The target is an F-box protein AT5G49610-like beta-propeller domain-containing protein from Pooideae.

Target sequence: MPAVMVGDSFYWLLCGNSQGILEFDLDKQSLALIPMPMGNTADMRDGNIWVMLAEGGGLGFVFLRGFLAQLWKRRTSCKGVASWLLGRTVELDKLLSLNLEKQIERPRILGFAEVNNVVLLWTLTGIFTVQFELLHFKKVLESKHWYSYYPFEGVYTADGGIGGGPYGAKALHNM

Starting minibinder: MTPKEQALEQVRPLFRTDEEFRILSALADQMVAHPELFESPEQLVRMAVDAYRAFLRLWPARQGQ

This is the structural model for those sequences.
Amino acid sequence: MPAVMVGDSFYWLLCGNSQGILEFDLDKQSLALIPMPMGNTADMRDGNIWVMLAEGGGLGFVFLRGFLAQLWKRRTSCKGVASWLLGRTVELDKLLSLNLEKQIERPRILGFAEVNNVVLLWTLTGIFTVQFELLHFKKVLESKHWYSYYPFEGVYTADGGIGGGPYGAKALHNM
Amino acid sequence: MTPKEQALEQVRPLFRTDEEFRILSALADQMVAHPELFESPEQLVRMAVDAYRAFLRLWPARQGQ
Repeated sequence: MPAVMVGDSFYWLLCGNSQGILEFDLDKQSLALIPMPMGNTADMRDGNIWVMLAEGGGLGFVFLRGFLAQLWKRRTSCKGVASWLLGRTVELDKLLSLNLEKQIERPRILGFAEVNNVVLLWTLTGIFTVQFELLHFKKVLESKHWYSYYPFEGVYTADGGIGGGPYGAKALHNM
Repeated sequence: MTPKEQALEQVRPLFRTDEEFRILSALADQMVAHPELFESPEQLVRMAVDAYRAFLRLWPARQGQ
């Protein structure tokens, strides 16, 4: 998954030995590991989680639980204590008019476009761009099997800088 | 080559100022100081390069000068 720049920091999702969101503060020039609110899971690298801009700005991520998209945001209290807050939950099957009985594969996140705050979402029915703040979506391609978008070497978004994963198709850059 | 050197070599053609180079060097130093966070030196290099490319993509808004 590529780094996302939010404010004065870079963020990456770490899925391996340490799990959480790695932060590099440009001003302090320091690293910190931000733990995930749902704890560690083995499926974080299967397109279930993507770091993004939160609604209203700041650090956030989208977490897919089946066809539910949970939008989490990082909040800093007035005392400077940071924590995770669950924002919206979006039913992707209802938003995208998917027939659940025909969906033998769960949706997967392919990428995130920082400029437009748009998530690229794979489903069996098609590939969509989704803007979660306004719930705007657009089907941009017919689906092939999801493995067609995940070459072994991360070729799909090499110019977008996906770290360690096959996620993030070129489609966002080619649109 | 060390992971820091590998990351710097991959992004060397992209940086434009000494400040950009110092930022990448500081990031690489921090990552090397925390090897427990990474599964491999290759992951470390890839993540550093990804961060630097994200920085350059957003450079006009971030650089401030």

All structures and binding changes described here are computed by a model rather than measured.

Q: Is predicted binding to the target enhanced by the binder mutation I23T?

A: No, it is diminished. In helix 2, I23 only grazes target F24, L26 and Q29, and threonine no longer reaches Q29. A smaller, more polar side chain may cover this partly hydrophobic edge less well. The starting design remains the baseline, the best design so far and the one each candidate is made from and compared with.

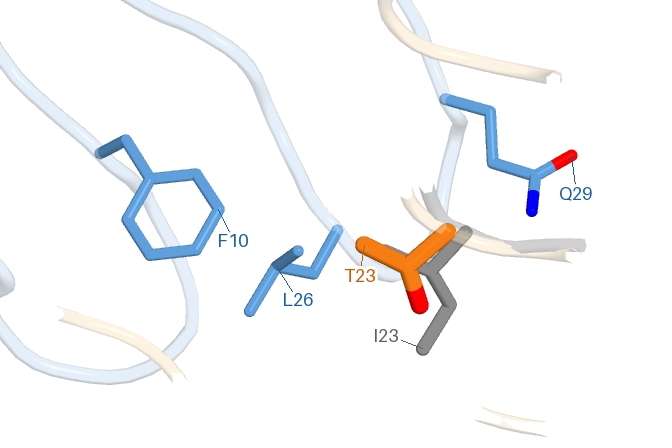
I23T near target F10, L26 and Q29, with the old side chain gray, the new one orange and target residues blue. Dashes in these pictures mark polar contacts in a single prediction; only those that persist from model to model count as bonds in the text.

Q: Weaker or stronger in the model: the binder with L27D/F38N/R46L/M47K?

A: Much weaker, with no reliable pose. In the baseline, L27 rests against target W12 and F24, loop residue F38 against target L22, and M47 against target W12 and L14. Charged or polar replacements probably suit these greasy surfaces poorly, though no mutation can be singled out.

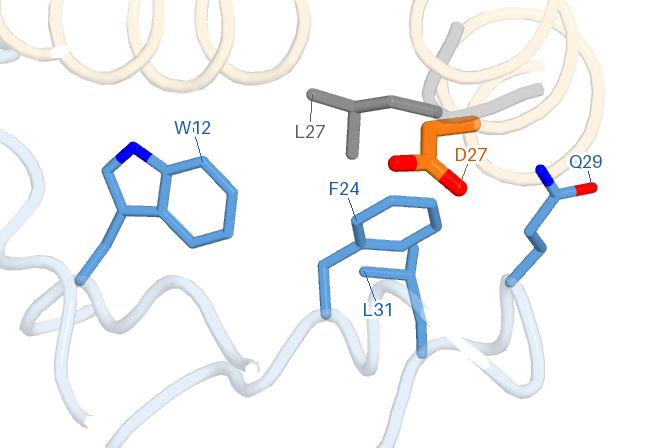
L27D, overlaid on the baseline pose, with target W12, F24, Q29 and L31.

Q: Characterise the predicted binding outcome of L24F/F38Y/R46A/M47Q.

A: Severely impaired binding, without a dependable pose. Binder L24 and R46 have no lasting target contacts to lose, whereas F38 hydrogen-bonds through its backbone to target N17 and M47 does so to target W12. With everything changed together, the cause stays open.

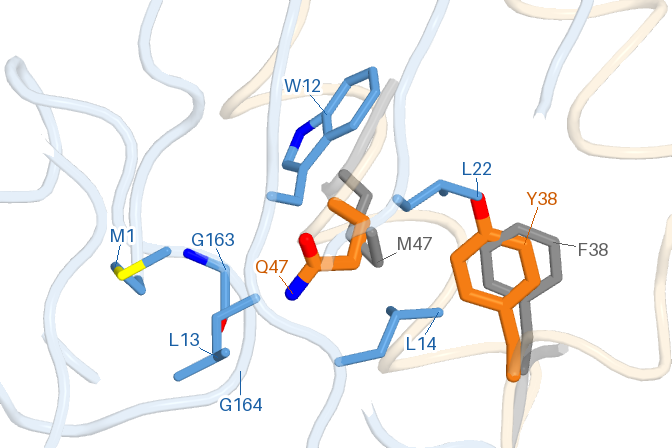
M47Q and F38Y, overlaid on the baseline pose, with target W12, L13, L14 and L22.

Q: I'm tempted to drop Q30I/E36A/Q43A/F55K from the panel. Would that mean missing a better binder?

A: No, drop it; predicted binding declines sharply and the pose becomes uncertain. Q30, in helix 2, hydrogen-bonds to the backbone of target L31, which an isoleucine side chain cannot do. F55K puts a charge where an aromatic ring meets target F10. Either could matter, while binder E36 and Q43 make only glancing contacts.

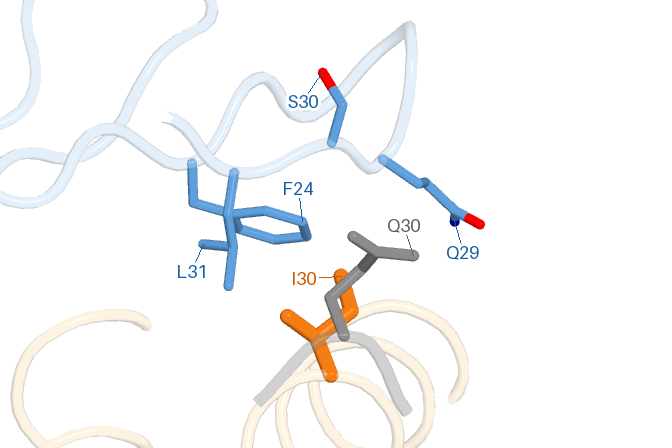
Q30I beside target F24, Q29, S30 and L31.

Q: Would the M31I/A51K/F55L/L58Q candidate be expected to bind less well than the baseline?

A: Yes, far less well, and the model cannot place it reliably. Binder M31, A51 and F55 together cover target W12 and F10, while L58 lies against target M5 and E114. A long, charged lysine in place of the small A51 could disrupt this hydrophobic face, but its effect is not isolated.

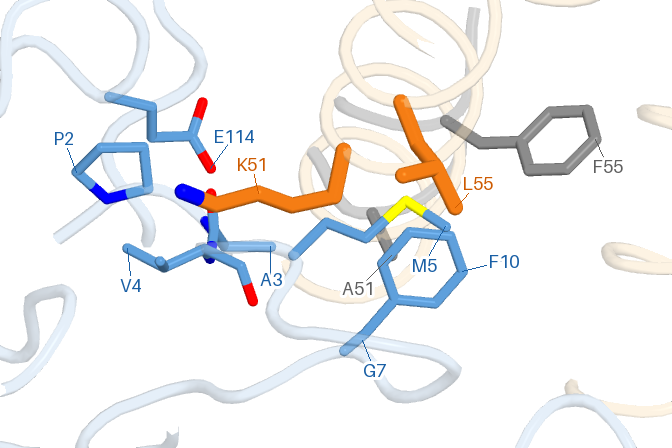
A51K and F55L, overlaid on the baseline pose, with target A3, V4, M5 and F10.

Q: Is predicted binding enhanced by M47Q alone?

A: Yes, greatly enhanced, and this becomes the baseline. In helix 3, glutamine keeps methionine's contact with target L14 but gives up those with W12. Elsewhere, binder F38 gains packing with target L14, E39 with N17 and D50 with M1, while A51 loses target F10.

Glutamine has a similar reach to methionine but a polar tip, which may let the surrounding interface settle better. The result also suggests that the loss with L24F/F38Y/R46A/M47Q depended on the other mutations.

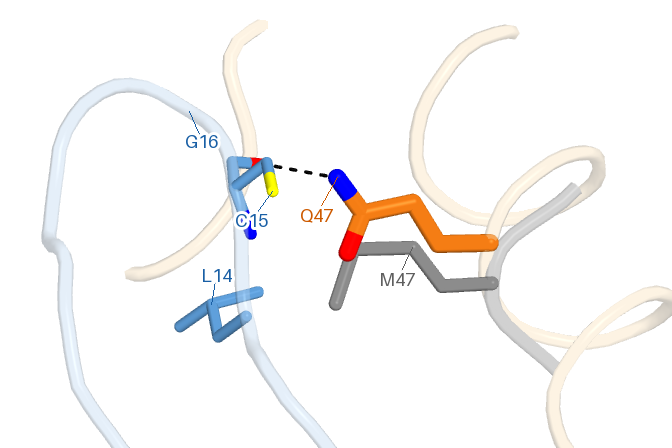
M47Q, with the old binder overlaid on the new pose, beside target L14, C15 and G16.

Q: Weaker or stronger, as predicted: the binder with R12K?

A: Neither, so the baseline stands. This helix 1 position makes no sustained target contact with either side chain, and the swap preserves its positive charge.

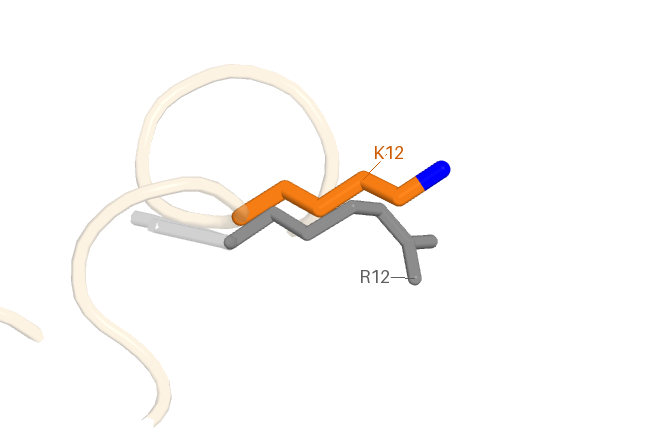
R12K, with no target residue close enough to draw.

Q: Characterise the modelled binding outcome of P13R.

A: Greatly impaired binding, with no trustworthy pose. Binder P13 has no stable contact with the target, so contacts do not explain the loss. Proline restricts the backbone and may help shape helix 1, which would make the effect indirect.

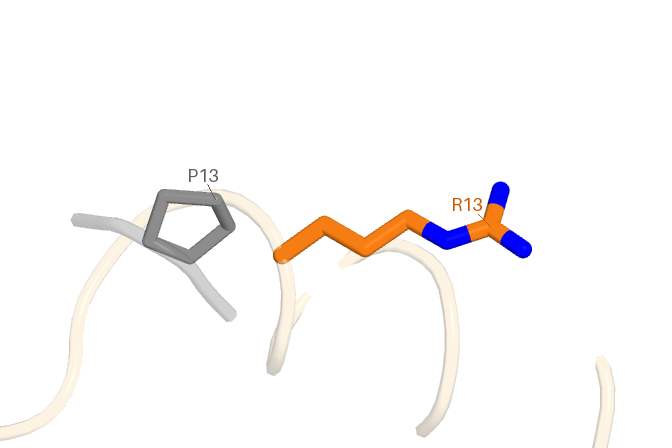
P13R, overlaid on the baseline pose, with no target residue close enough to draw.

Q: If I leave M31F/H34K/E39S/Q47R off the panel, am I missing a better binder?

A: No, leave it off; predicted binding falls steeply, and the binder docks differently. F31 merely brushes target L26, where methionine sat against W12. S39 and R47 lose their predecessors' contacts with target G16, N17 and L14. Binder K34 forms a salt bridge with target E114, but this apparently cannot make up for the lost arrangement.

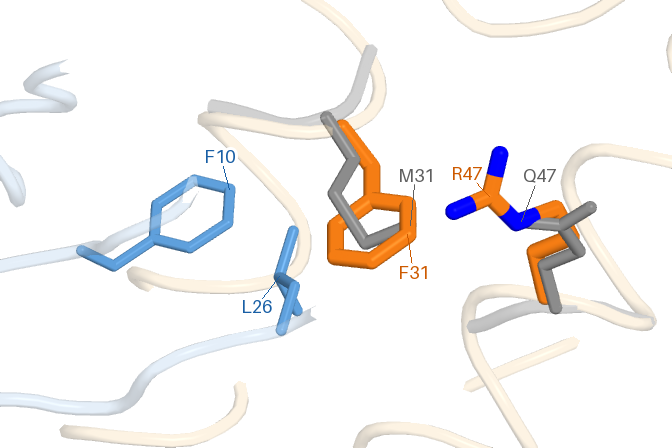
Q47R and M31F, with the old binder overlaid on the new pose, and target F10 and L26.

Q: Would I23P/L27M/F38S/D50N bind less well than the baseline in the model?

A: Yes, much less well, and no convincing pose emerges. Proline may distort helix 2 close to L27, which lies on target W12 and F24. Serine removes the ring that meets target L14, and D50N alters the contact with target M1. Their contributions cannot be separated.

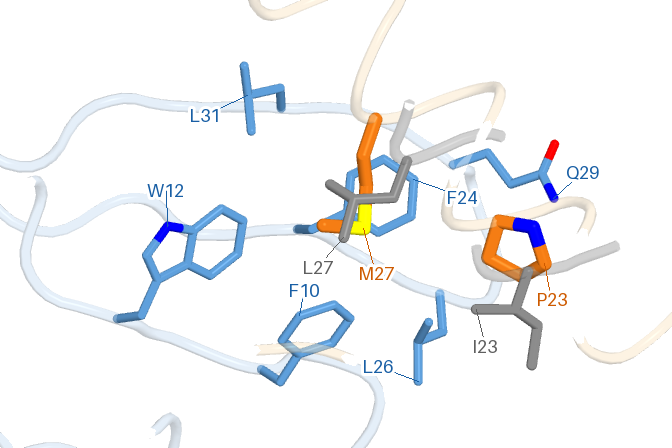
L27M and I23P near target W12, F24, L26 and Q29.

Q: Does E36K/F38L/D50Q/L58F enhance predicted binding?

A: No, it is heavily diminished, and the placement is unreliable. Baseline L58 nestles among target A3, V4, M5 and E114, where phenylalanine may be too bulky. The candidate also shrinks binder F38 and changes charges at positions 36 and 50, so crowding is only one possibility.

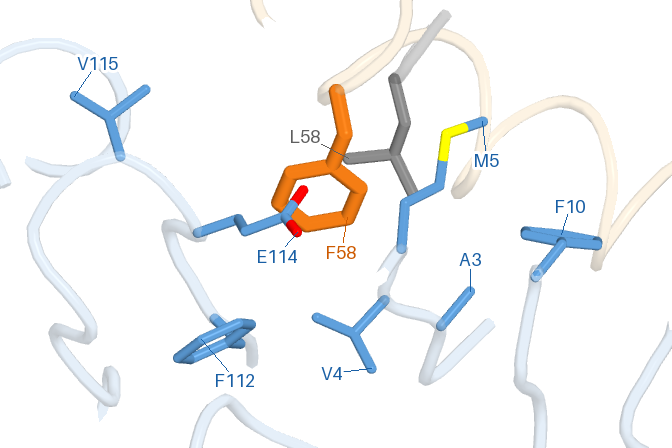
L58F, overlaid on the baseline pose, with target A3, V4, M5 and E114.

Q: Stronger or weaker by prediction: the binder with Q30E?

A: Neither, and it is not carried forward. Glutamate retains the hydrogen bond to the target L31 backbone and the packing with F24, S30 and L31. Its contact with target Q29 drops away, as does that of binder L58 with target E114. Shape and hydrogen bonding seem to matter more here than charge.

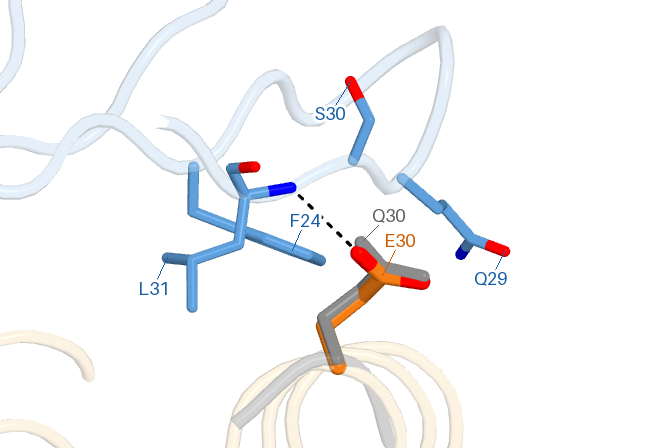
Q30E beside target F24, Q29, S30 and L31.

Q: Characterise the computed binding outcome of E36T/E39L/L58P/R62E.

A: Badly impaired binding, with no settled pose. L58P puts a helix breaker into helix 3. R62E reverses the charge of a residue that lies against target M5 and hydrogen-bonds to the G7 backbone, and E39L brings a greasy side chain to target G16 and N17. Any of these might contribute.

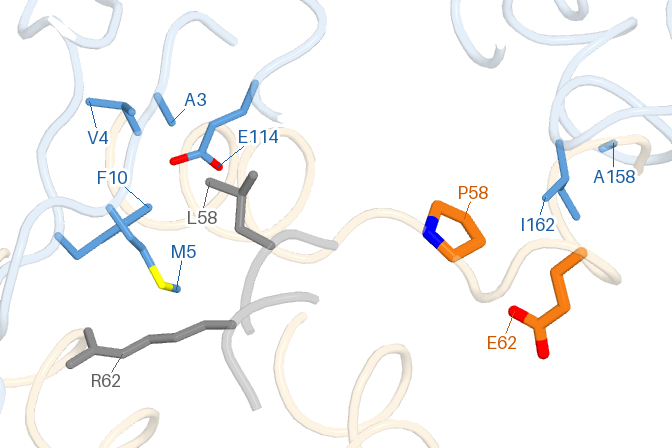
L58P and R62E, overlaid on the baseline pose, with target A3, V4, M5 and E114.

Q: I'm inclined to drop I23M/L27I/A51H/A54L. Would I lose a better binder?

A: No, drop it; predicted binding is far weaker and the pose doubtful. Binder A51 and A54 sit against target W12 and F10 respectively, and there may be little room for larger side chains. L27I also changes the branching of a residue facing target W12 and F24, so the alanine replacements cannot be blamed alone.

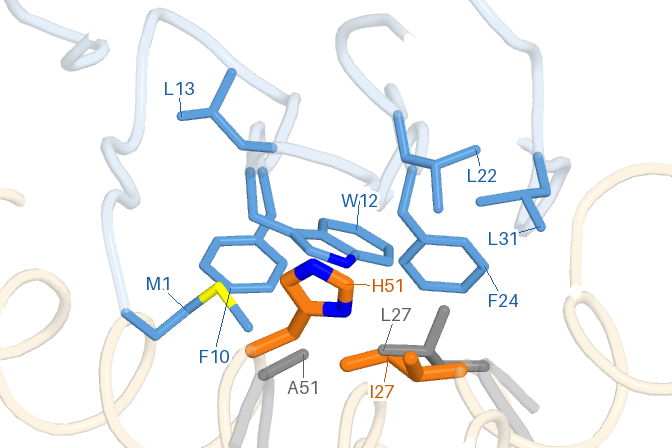
L27I and A51H, overlaid on the baseline pose, with target F10, W12, F24 and L31.

Q: Would the H34Q candidate be predicted to bind less well than the baseline?

A: No, about as well, and the baseline is kept. In the binder's loop, histidine just skims target L31, whereas glutamine hydrogen-bonds to its backbone. Binder M31 also gains target L31 and E39 forms a salt bridge with target R45, while L58 loses target E114. Added contacts need not bring a predicted gain.

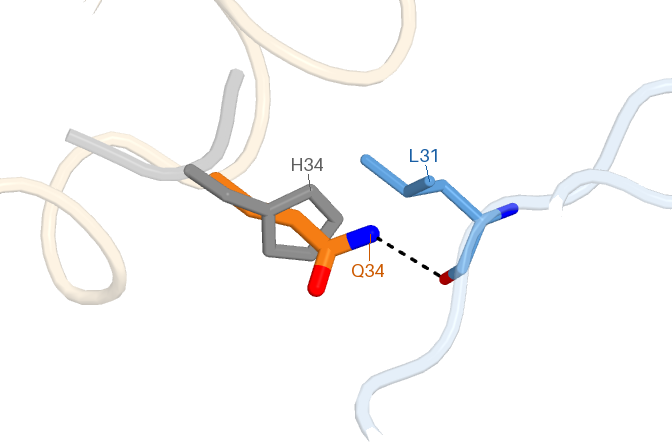
H34Q beside target L31.

Q: Is modelled binding enhanced by E36R/F38R/D50A/A54Q?

A: No, it is diminished, and the pose shifts. Binder R36 gains target S18 and L33, A50 meets target I162, and Q54 hydrogen-bonds to the target A3 backbone. However, the mutated positions 38, 50 and 54 give up target L14, M1 and F10 respectively. The original packing is probably worth more than its replacements.

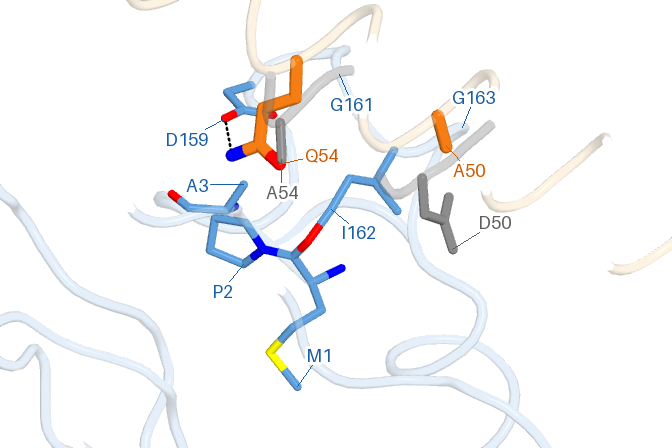
A54Q and D50A near target M1, P2, A3 and I162.

Q: Weaker or stronger in the model: the binder with D18E/Q43H/W59Y/P60R?

A: Stronger, and it becomes the baseline. Binder H43 hydrogen-bonds to the backbone of target C15, where glutamine had no persistent contact. Y59 keeps tryptophan's packing with target M5, and E18 and R60 make no lasting contact. Binder A51 also regains target F10, and F55 reaches target L26. The new hydrogen bond is a plausible contributor, but the credit belongs to the set.

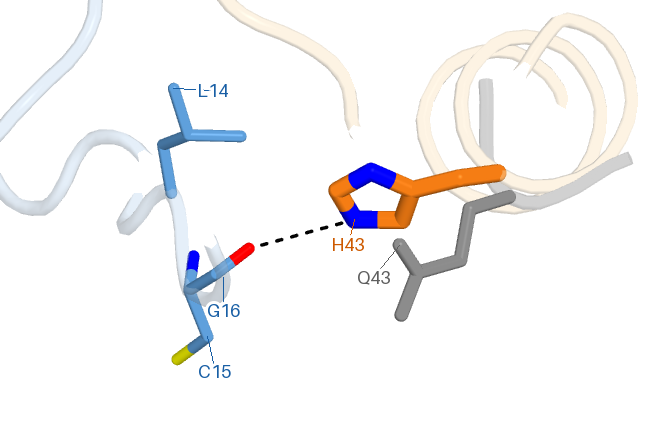
Q43H beside target L14, C15 and G16.

Q: Characterise the predicted binding outcome of F21R.

A: Essentially unchanged binding, so it is not adopted. Neither side chain at this helix 2 position engages the target steadily, which may explain why such a drastic swap is tolerated.

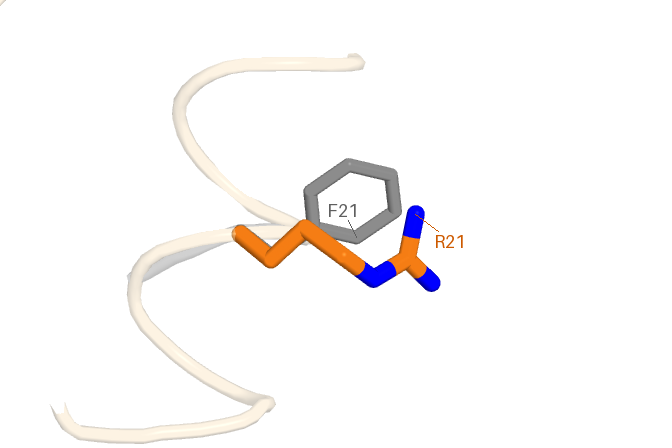
F21R, with no target residue close enough to draw.

The best design carries D18E/Q43H/M47Q/W59Y/P60R. It is predicted to bind far better than the start, with a confidently modelled interface.

Final sequence: MTPKEQALEQVRPLFRTEEEFRILSALADQMVAHPELFESPEHLVRQAVDAYRAFLRLYRARQGQ

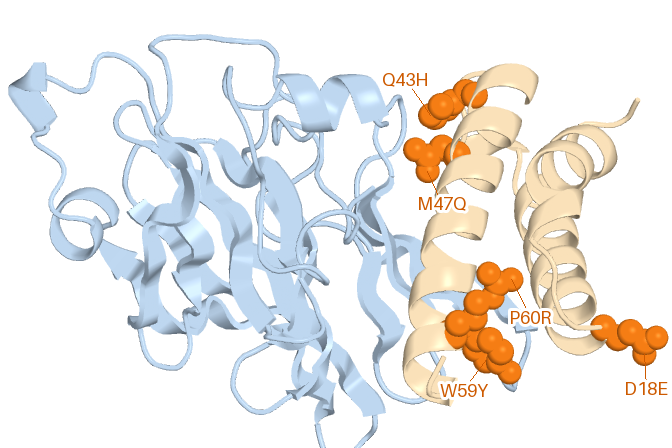
The final complex, with the target pale blue, the binder pale orange and side chains that differ from the start as orange spheres.

The predictions favor a binder that covers the target's hydrophobic strand residues. Binder L27 and M31 lie on target W12, and F38 on L14. The small A51 and A54 fit against target F10, while F55, L58 and Y59 gather around target M5.

Around that core, they favor polar side chains that can hydrogen-bond: glutamine or glutamate at binder position 30 for the target L31 backbone, H43 for the C15 backbone and R62 for the G7 backbone. The clearest single preference is glutamine over methionine at position 47, which in the final model rests on target L14 and hydrogen-bonds to W12.

The predictions argue against I23T and against P13R, even though P13 has no steady target contact. They also disfavor charges on the hydrophobic face, bulk at binder positions 51 and 54, replacing F38 and adding prolines within helices, although those warnings rest on combined mutations.